The target was a YncE family protein from Priestia megaterium, possibly a single domain of it: SVIDGLTNTVISTISVETYPTDIGINSATNRIYISNRGSNTVSVIDAITNTVMAIIPVGNQPTGIEVNSSNNQIYVTHEVENTISVIDGLTNIVVATVPVTSPMANIDEDLSLE

The starting binder was a nanobody of 121 residues: QVQLVESGGGLVQPGGSLRLSCAASGITGDWIFMGWYRQAPGKQRELVARSFSNGSTAYADSVKGRFTISRDNDKSTVYLQMNSLKPEDTAVYYCNILEIYRSTARLTDSWGQGTQVTVSS

A model of the two together, with the target as the first chain:
Amino acid sequence: SVIDGLTNTVISTISVETYPTDIGINSATNRIYISNRGSNTVSVIDAITNTVMAIIPVGNQPTGIEVNSSNNQIYVTHEVENTISVIDGLTNIVVATVPVTSPMANIDEDLSLE
Amino acid sequence: QVQLVESGGGLVQPGGSLRLSCAASGITGDWIFMGWYRQAPGKQRELVARSFSNGSTAYADSVKGRFTISRDNDKSTVYLQMNSLKPEDTAVYYCNILEIYRSTARLTDSWGQGTQVTVSS
Repeated sequence: SVIDGLTNTVISTISVETYPTDIGINSATNRIYISNRGSNTVSVIDAITNTVMAIIPVGNQPTGIEVNSSNNQIYVTHEVENTISVIDGLTNIVVATVPVTSPMANIDEDLSLE
Repeated sequence: QVQLVESGGGLVQPGGSLRLSCAASGITGDWIFMGWYRQAPGKQRELVARSFSNGSTAYADSVKGRFTISRDNDKSTVYLQMNSLKPEDTAVYYCNILEIYRSTARLTDSWGQGTQVTVSS
């Protein structure tokens, strides 16, 4: 860590994966989700300890992240593939990958299914 | 380089109020959250309140309804309004900021030196 002698600010660094792009926040669980487009992963940060608690493999080139805090699900957009990965926030596992015609535009139709 | 300057601590009687300020300068990444932790003697540091960049907040159960986190319009200063103070609120209060630096794939976790809050009669 680095200490600024004038203000005594302590600074430390946490590495994530390559080409981090978007950030999702679940304030109810104090979790931060970072899409790493270059490594096809999502980093999960425990915002209490400021540590990487998980690195979740997802589909190719994740870009956007949206968090639904009411059901603790994380939606990761793969814009090149036109798919969305759904991560269960409790287990940190991808539980579904759904096709869409555009990012998030048709998610309700796909999830409602019949 | 981030520099964090806390102020507003002091000695106060039970039931009193204090307002803590944390002035941040040198923020060059995108911030993810700003907030406050506290550490009482012999205890582990614990989260008090946090303001996330998406506008949401988080509070420790022990301070809900008594403490309020806020920030100014330029988001360079975060405040903690502490009402109905109790002796168990006695602690050093630390400002904490998390930033992301996308070009280097790093998060930067920054902590101030702290400001003492003492609640006693």

Residues are numbered sequentially along each chain, without an antibody numbering scheme. All structures and binding effects here were model predictions, and experiments might show something different.

The site combined an exposed strand edge with a greasy patch. The nanobody's CDR3 and the framework just after it ran alongside the target's Val10 to Val16, pairing backbone to backbone. Hydrophobic side chains from CDR1 and CDR3 met the target's Ile23, Ile32, Ile34 and Ile45, while CDR2 reached its Ile25, Ser27 and Asn30. Each mutant was built on the best binder so far, the working design, and compared with it.

The first mutant was D109N. In CDR3, Asp109 had paired with the backbone of target Ser12 and hydrogen-bonded to target Asn50. The mutation seemed to help predicted binding and was kept. Asn109 preserved the pairing and still lay against Asn50, though without that hydrogen bond, and the neighboring binder Thr108 gained contact with target Thr13. A neutral side chain may have been easier to bury here than a charged one.

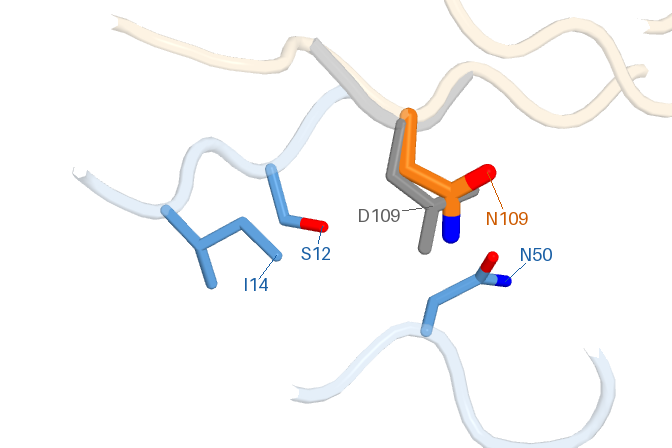
D109N beside target Ser12, Ile14 and Asn50, with the old side chain in gray, the new one in orange and target residues in blue. These views use one predicted model apiece and draw its polar contacts as dashes; the discussion ignores those that don't recur across predictions.

Next came F52Y/N54D/A58N/R106E. In CDR2, Phe52 had rested on target Ile25, Ser27 and Asn30, Asn54 had touched Ile25, and Ala58 had hardly reached the target. In CDR3, Arg106 had hydrogen-bonded to target Thr13. Put simply, the set made the binder stick more tightly in the model, and it became the working design. Tyr52 and Asn58 both hydrogen-bonded to target Asn30, and Asn58 also bonded to the backbone of target Ser27. Asp54 and Glu106 stayed against the same partners. The added polar contacts were a plausible cause, though no single mutation could be credited.

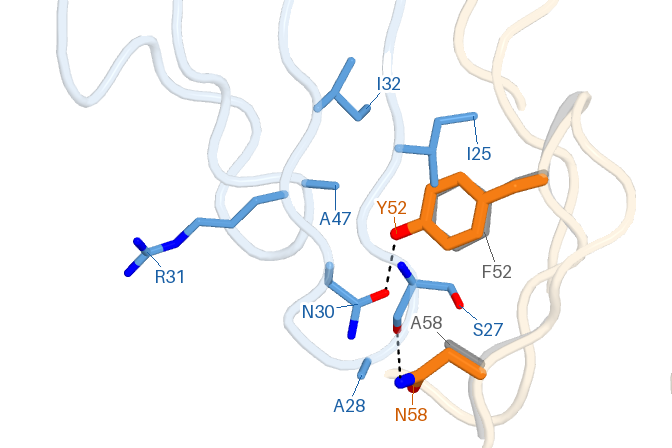
F52Y and A58N near target Ile25, Ser27, Asn30 and Ile32.

Y52F/N58S/L98M/A105G changed that CDR2 pair along with two CDR3 residues: Leu98, which had only grazed the target, and Ala105, which had lain on target Val16 and Pro20. With these mutations, predicted recognition deteriorated sharply. Phe52 lost the bond to target Asn30, Ser58 lost the one to Ser27, and Met98 touched target Asn50. Gly105 kept its backbone pairing but had no side chain to bury. Several small losses probably added up.

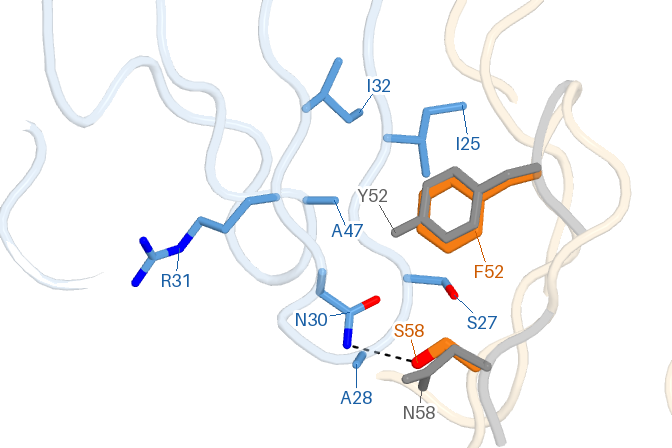
Y52F and N58S near target Ile25, Ser27, Asn30 and Ile32.

Y52H/S56L/R102F/S110W replaced the binder's Tyr52, its Ser56 (bonded to target Ser27), its Arg102 (on target Pro20 and bonded to the Thr21 backbone) and its peripheral Ser110. Following these changes, the complex showed severely impaired computed binding. Phe102 spread over target Pro20 to Ile23, and Trp110 covered target Thr9 and Ile11. His52 bonded to Ser27, but the original hydrogen bonds from positions 52, 56 and 102 were gone. Extra hydrophobic contact apparently did not compensate.

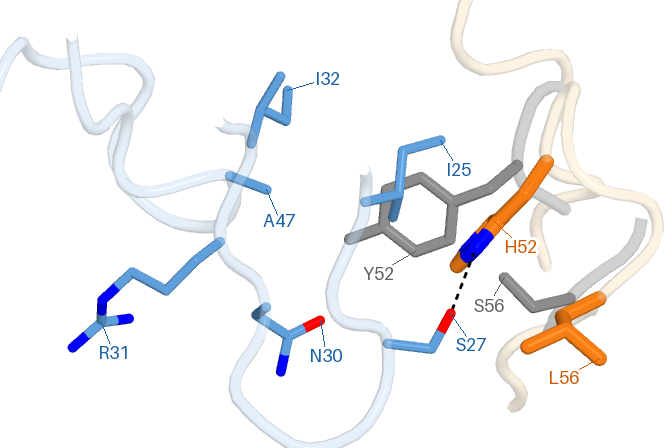
Y52H and S56L near target Ile25, Ser27 and Asn30.

D54T/R102N/T108R/S110I altered Asp54, which had touched target Ile25, along with Arg102 and the lightly engaged Thr108 and Ser110. The set seemed to hurt predicted binding badly. Arg108 and Ile110 both reached target Ile11, but Thr54 drew back and Asn102 held no lasting contact. Asparagine may have been too short to reach the target's Pro20 and Thr21.

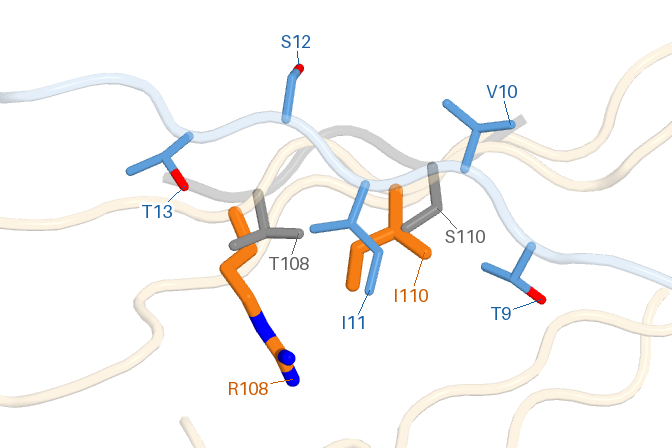
T108R and S110I alongside target Thr9 to Thr13.

Y101F removed the hydroxyl from a CDR3 tyrosine that had no stable contact with the target. The binder was predicted to stick about as before, and the mutation was not kept. Phe101 was equally uninvolved, so the hydroxyl probably had no role in binding.

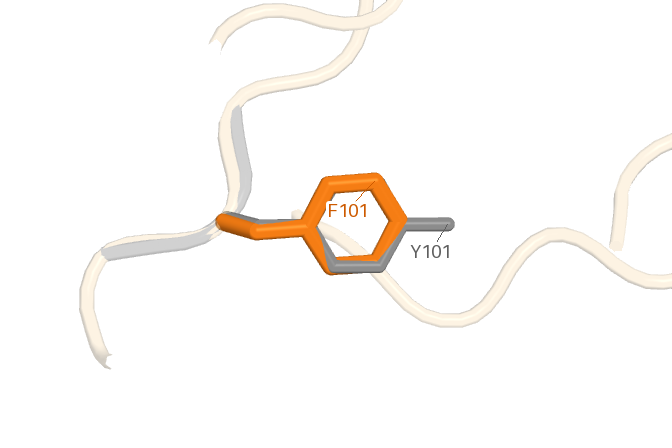
Y101F, with no target residue close enough to be drawn.

N109Q lengthened the binder residue that paired with target Ser12 and lay against target Asn50. Recognition was expected to continue essentially unaltered, so Asn109 stayed. Gln109 made the same contacts, suggesting that either neutral amide fitted here.

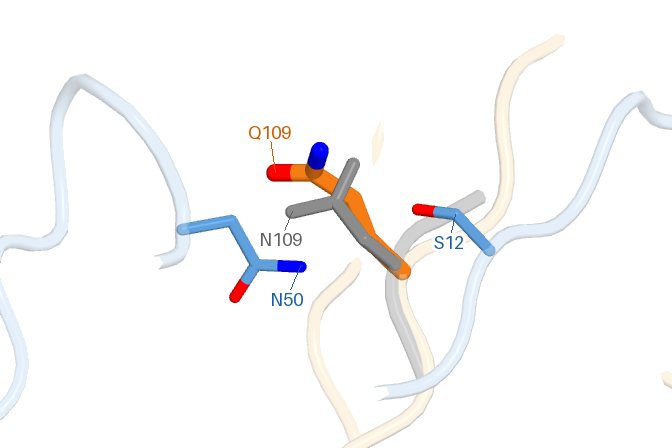
N109Q beside target Ser12 and Asn50.

F33L replaced a CDR1 ring that had sat against target Ile32 and Ala47. Following the mutation, the modelled complex showed impaired binding. Leu33 only brushed those residues, and the binder's Leu47 lost contact with target Ile48. In this orientation, leucine seemed too small to fill the ring's space.

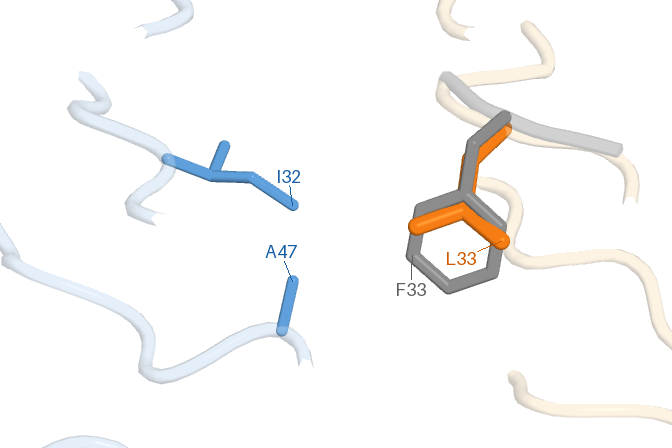
F33L beside target Ile32 and Ala47.

Next door, I32Y replaced the binder's Ile32, which had touched the target's Ile23 and Ile32. It seemed not to matter for predicted binding and was left out. Tyr32 made no lasting contact, but binder Trp31 settled against target Thr21 and Asp22, perhaps offsetting the loss.

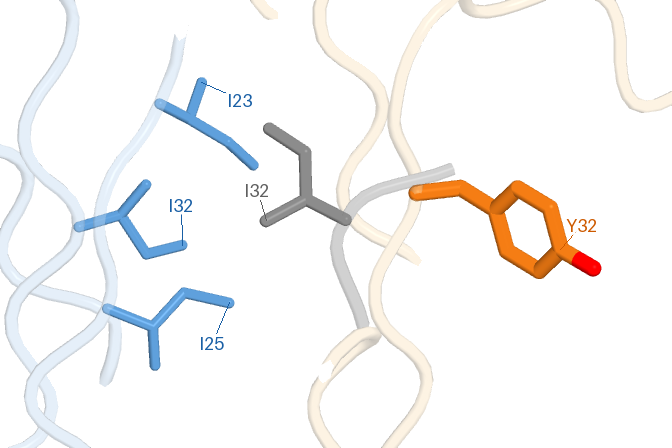
I32Y near target Ile23, Ile25 and Ile32.

T57Y enlarged a CDR2 residue that had only skimmed target Ser27. In the model, the binder stuck just as before, and the working design stood. Tyr57 was no more engaged than the threonine, so the ring probably added little buried surface.

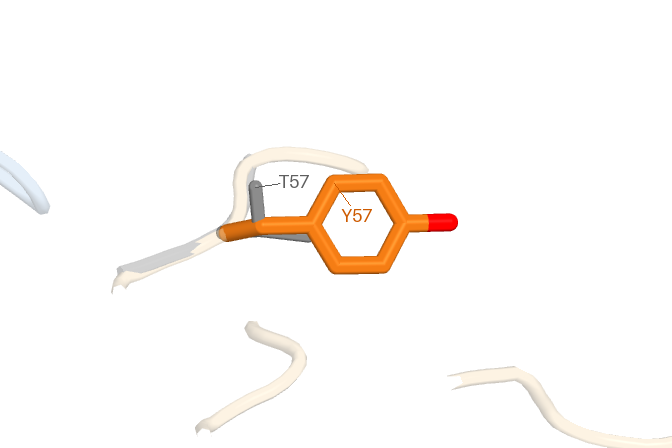
T57Y, with no target residue near enough to appear.

A105W/L107T/T108H/N109V rewrote the paired stretch of CDR3. Ala105, Leu107 and Asn109 had bonded to the backbones of target Val16, Ile14 and Ser12, respectively, with Thr108 barely involved. Leu107 had also nestled among target Ile14, Val16, Ile34 and Ile45. Predicted recognition deteriorated greatly. The binder shifted and the pairing slipped by two residues: Trp105 now bonded to target Ile14, Thr107 to Ser12 and Val109 to Val10. The bulky tryptophan may have taken over the space the leucine left, pulling the strand out of register.

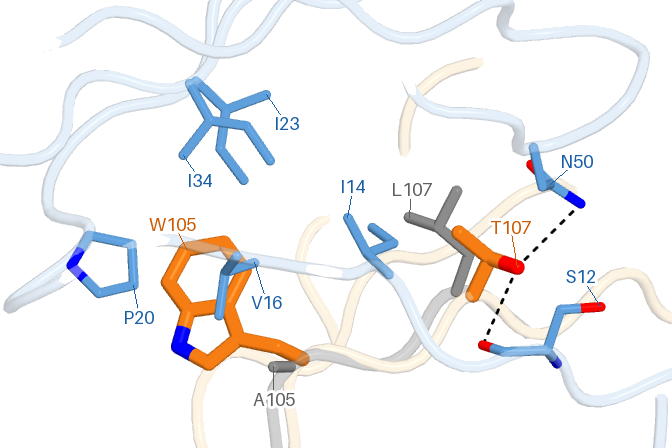
A105W and L107T near target Ser12, Ile14, Val16 and Ile34, with the old binder laid onto the new pose.

Y52R/N58A/I100V/L107Y changed the CDR2 pair at target Asn30, together with Leu107 and Ile100, which had touched target Pro20, Ile23 and Ile34. Afterward, the complex showed much weaker computed binding. The binder moved, and Arg52 formed a salt bridge with target Asp22. Tyr107 kept the backbone pairing, but Val100 no longer reached Ile34, and binder residues 32 and 33 lost hydrophobic contacts. The salt bridge apparently could not repay those losses.

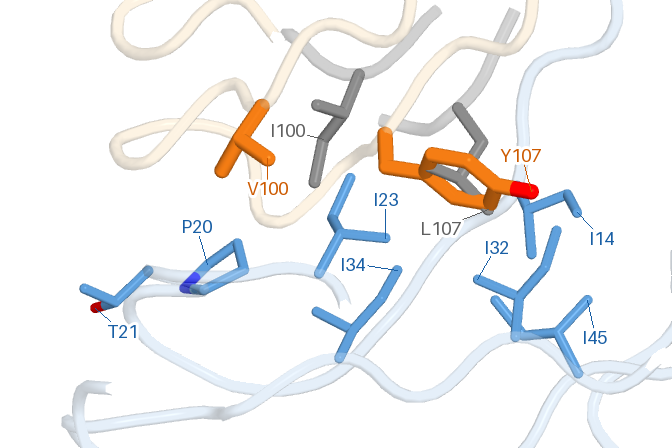
L107Y and I100V among target Ile14, Pro20, Ile23, Ile32, Ile34 and Ile45.

Y52F was then tried alone, removing the hydroxyl from the ring that touched target Ile25, Ser27, Asn30 and Ile32. It seemed to hurt predicted binding. Phe52 retained only Ile25 and Ser27, and binder Asn58 also loosened against Asn30. This suggested that, in this orientation, the tyrosine's hydrogen bond to Asn30 helped seat CDR2.

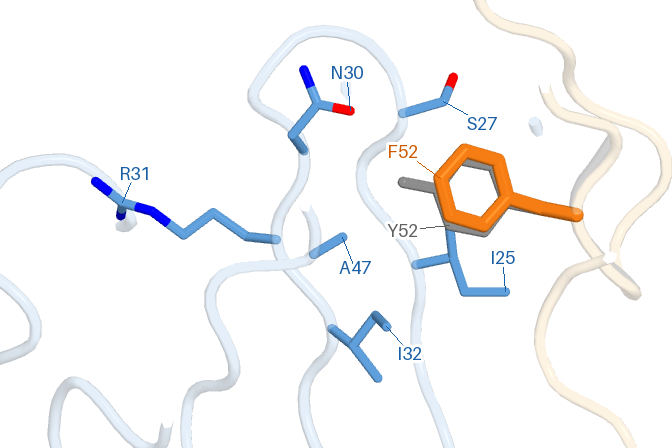
Y52F near target Ile25, Ser27, Asn30 and Ile32.

R50T shortened a CDR2 arginine that had lain on target Ala47 and bonded to its backbone. The binder was predicted to hold on about as well, and Arg50 stayed. Thr50 made almost no contact, but the framework's Tyr37 gained a hydrogen bond to target Asn50 and its Leu47 met target Asn30, which may have compensated.

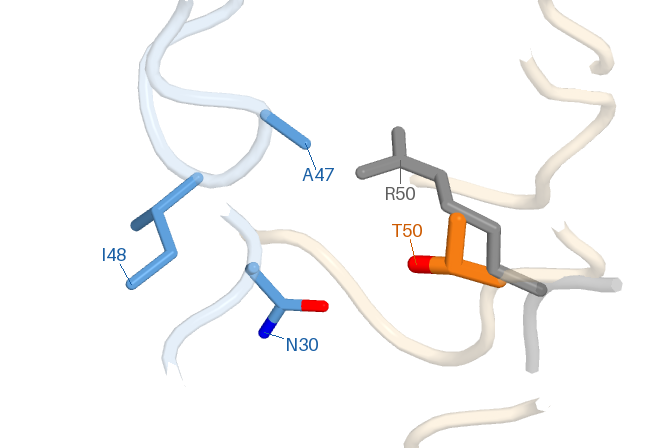
R50T near target Asn30, Ala47 and Ile48.

Y52Q/I100Q/A105S/S110E put polar side chains in place of Tyr52, of Ile100 and Ala105, which had both touched target Pro20, and of the peripheral Ser110. Recognition was predicted to deteriorate drastically. The model could not place this binder reliably, so no new contacts could be read. Stripping hydrophobic surface from several contact positions was a possible cause.

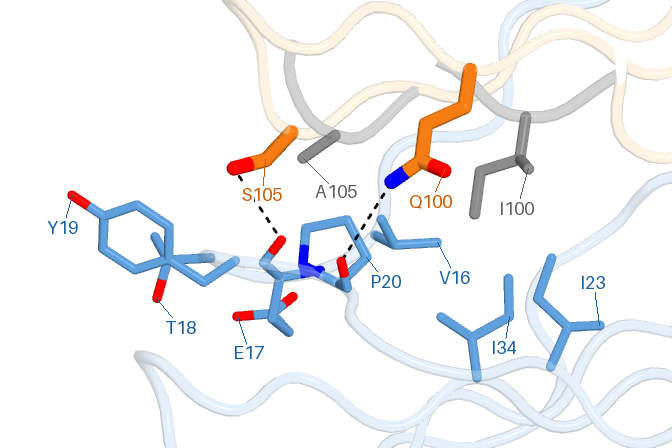
A105S and I100Q near target Val16, Pro20, Ile23 and Ile34.

I32M/S53F/T57S/E106Y changed the binder's Ile32, on target Ile23 and Ile32, its marginal Ser53 and Thr57, and its Glu106, on target Thr13. Following these mutations, modelled binding was heavily impaired. Yet Met32 added target Ile34, Phe53 lay on target Ile23 and Ile25, and the other two positions kept their partners. The contacts did not explain the result.

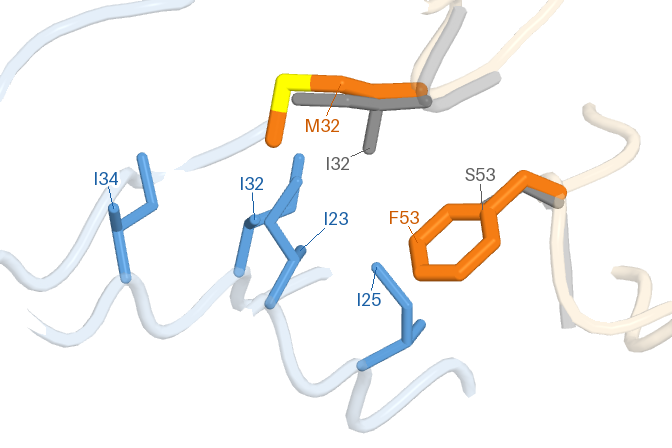
I32M and S53F near target Ile23, Ile25, Ile32 and Ile34.

L107A trimmed the CDR3 side chain lodged among target Ile14, Val16, Ile34 and Ile45. It seemed to hurt computed binding. Ala107 kept its backbone pairing but touched only Ile14, and binder Ile100 and Arg102 came away from target Pro20. The leucine probably both filled the hydrophobic hollow and steadied the loop.

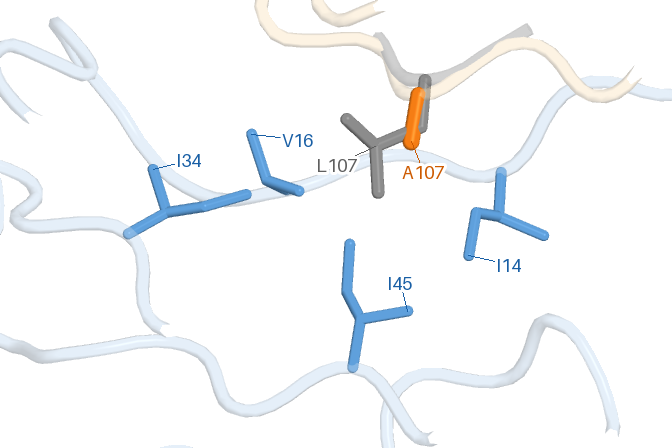
L107A among target Ile14, Val16, Ile34 and Ile45.

F33I/R50Q/D54Y/T57A replaced Phe33 and Arg50, which had both touched target Ala47, plus Asp54 at target Ile25 and the marginal Thr57. Put simply, the binder was predicted to stick far less tightly. Ile33 kept only target Ile32, Gln50 made glancing contacts, and Tyr54 and Ala57 made none that lasted. Binder Trp31 reached target Pro20 to Asp22, but that apparently did not make up for the looser grip elsewhere.

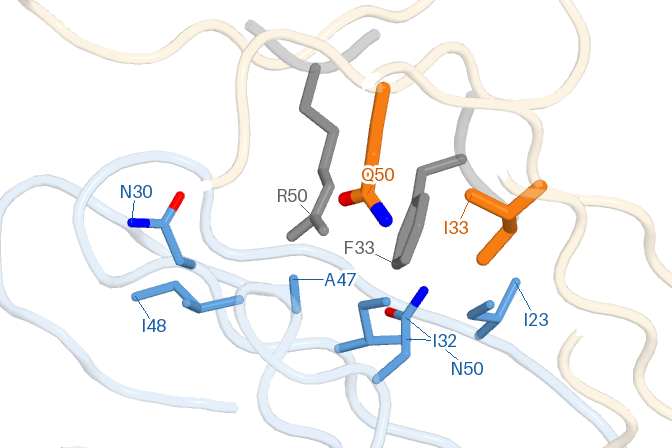
F33I and R50Q near target Ile32, Ala47 and Ile48.

I32Y/F33L/Y52E/S103G changed the CDR1 pair that had covered target Ile23, Ile32 and Ala47, the Tyr52 bonded to target Asn30, and the uninvolved Ser103 in CDR3. With this set, predicted recognition improved, and it became the working design. The binder adopted a different orientation. Leu33 and Trp31 now lay on target Ile23, Trp31 hydrogen-bonded to target Asp22, and binder Arg50 left target Ala47. Tyr32, Glu52 and Gly103 made little or no contact. Since F33L alone had been predicted to hurt and I32Y to be neutral, the gain probably came from the combination reseating the binder.

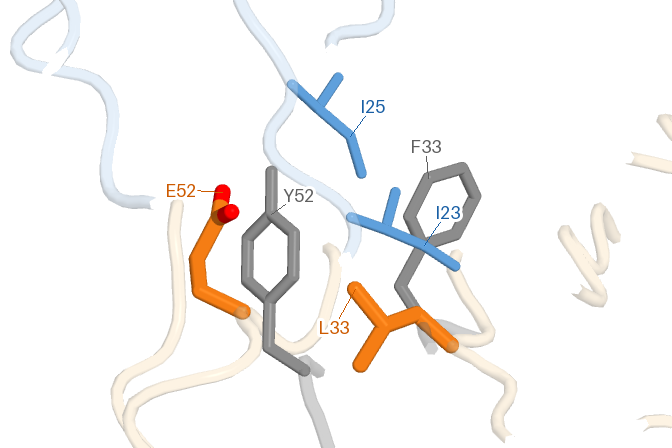
Y52E and F33L near target Ile23 and Ile25, with the old binder laid onto the new pose.

That mutant was the best overall, with a confidently modelled interface and far better predicted binding than the start. Relative to the starting nanobody it carried I32Y/F33L/F52E/N54D/A58N/S103G/R106E/D109N.

Its sequence was: QVQLVESGGGLVQPGGSLRLSCAASGITGDWYLMGWYRQAPGKQRELVARSESDGSTNYADSVKGRFTISRDNDKSTVYLQMNSLKPEDTAVYYCNILEIYRGTAELTNSWGQGTQVTVSS

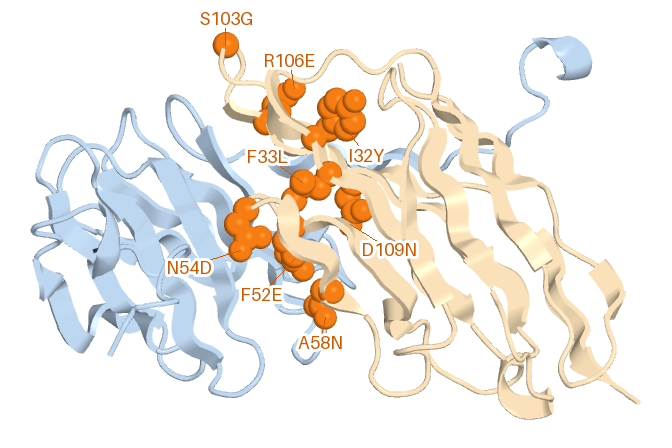
The whole final complex, with the target in pale blue, the binder in pale orange and side chains that differ from the start as orange spheres.

Above all, the predictions favored a binder strand paired in register with the target's exposed edge: binder positions 105, 107, 109 and 111 against target Val16, Ile14, Ser12 and Val10. Along it they preferred leucine at 107 to fill the isoleucine-lined hollow, and a neutral amide over aspartate at 109. The best designs also kept a small alanine at 105, isoleucine at 100 over target Pro20 and Ile23, and a long arginine at 102 reaching the Thr21 backbone, although these were only varied in groups.

What the predictions favored in CDR1 and CDR2 depended on orientation. The original one preferred Phe33 and a Tyr52 able to bond to target Asn30. The final one used binder Trp31, Leu33 and Leu98 on target Ile23, with Trp31 and Ser53 bonding to target Asp22. It also left binder Asp54 near the like-charged target Glu66, a possible weakness that went untested. Aromatic swaps at binder positions 57 and 101 offered nothing. The predictions argued against shrinking Leu107, disturbing the strand register, making several hydrophobic contact residues polar at once, or assuming that more greasy contact would mean tighter binding.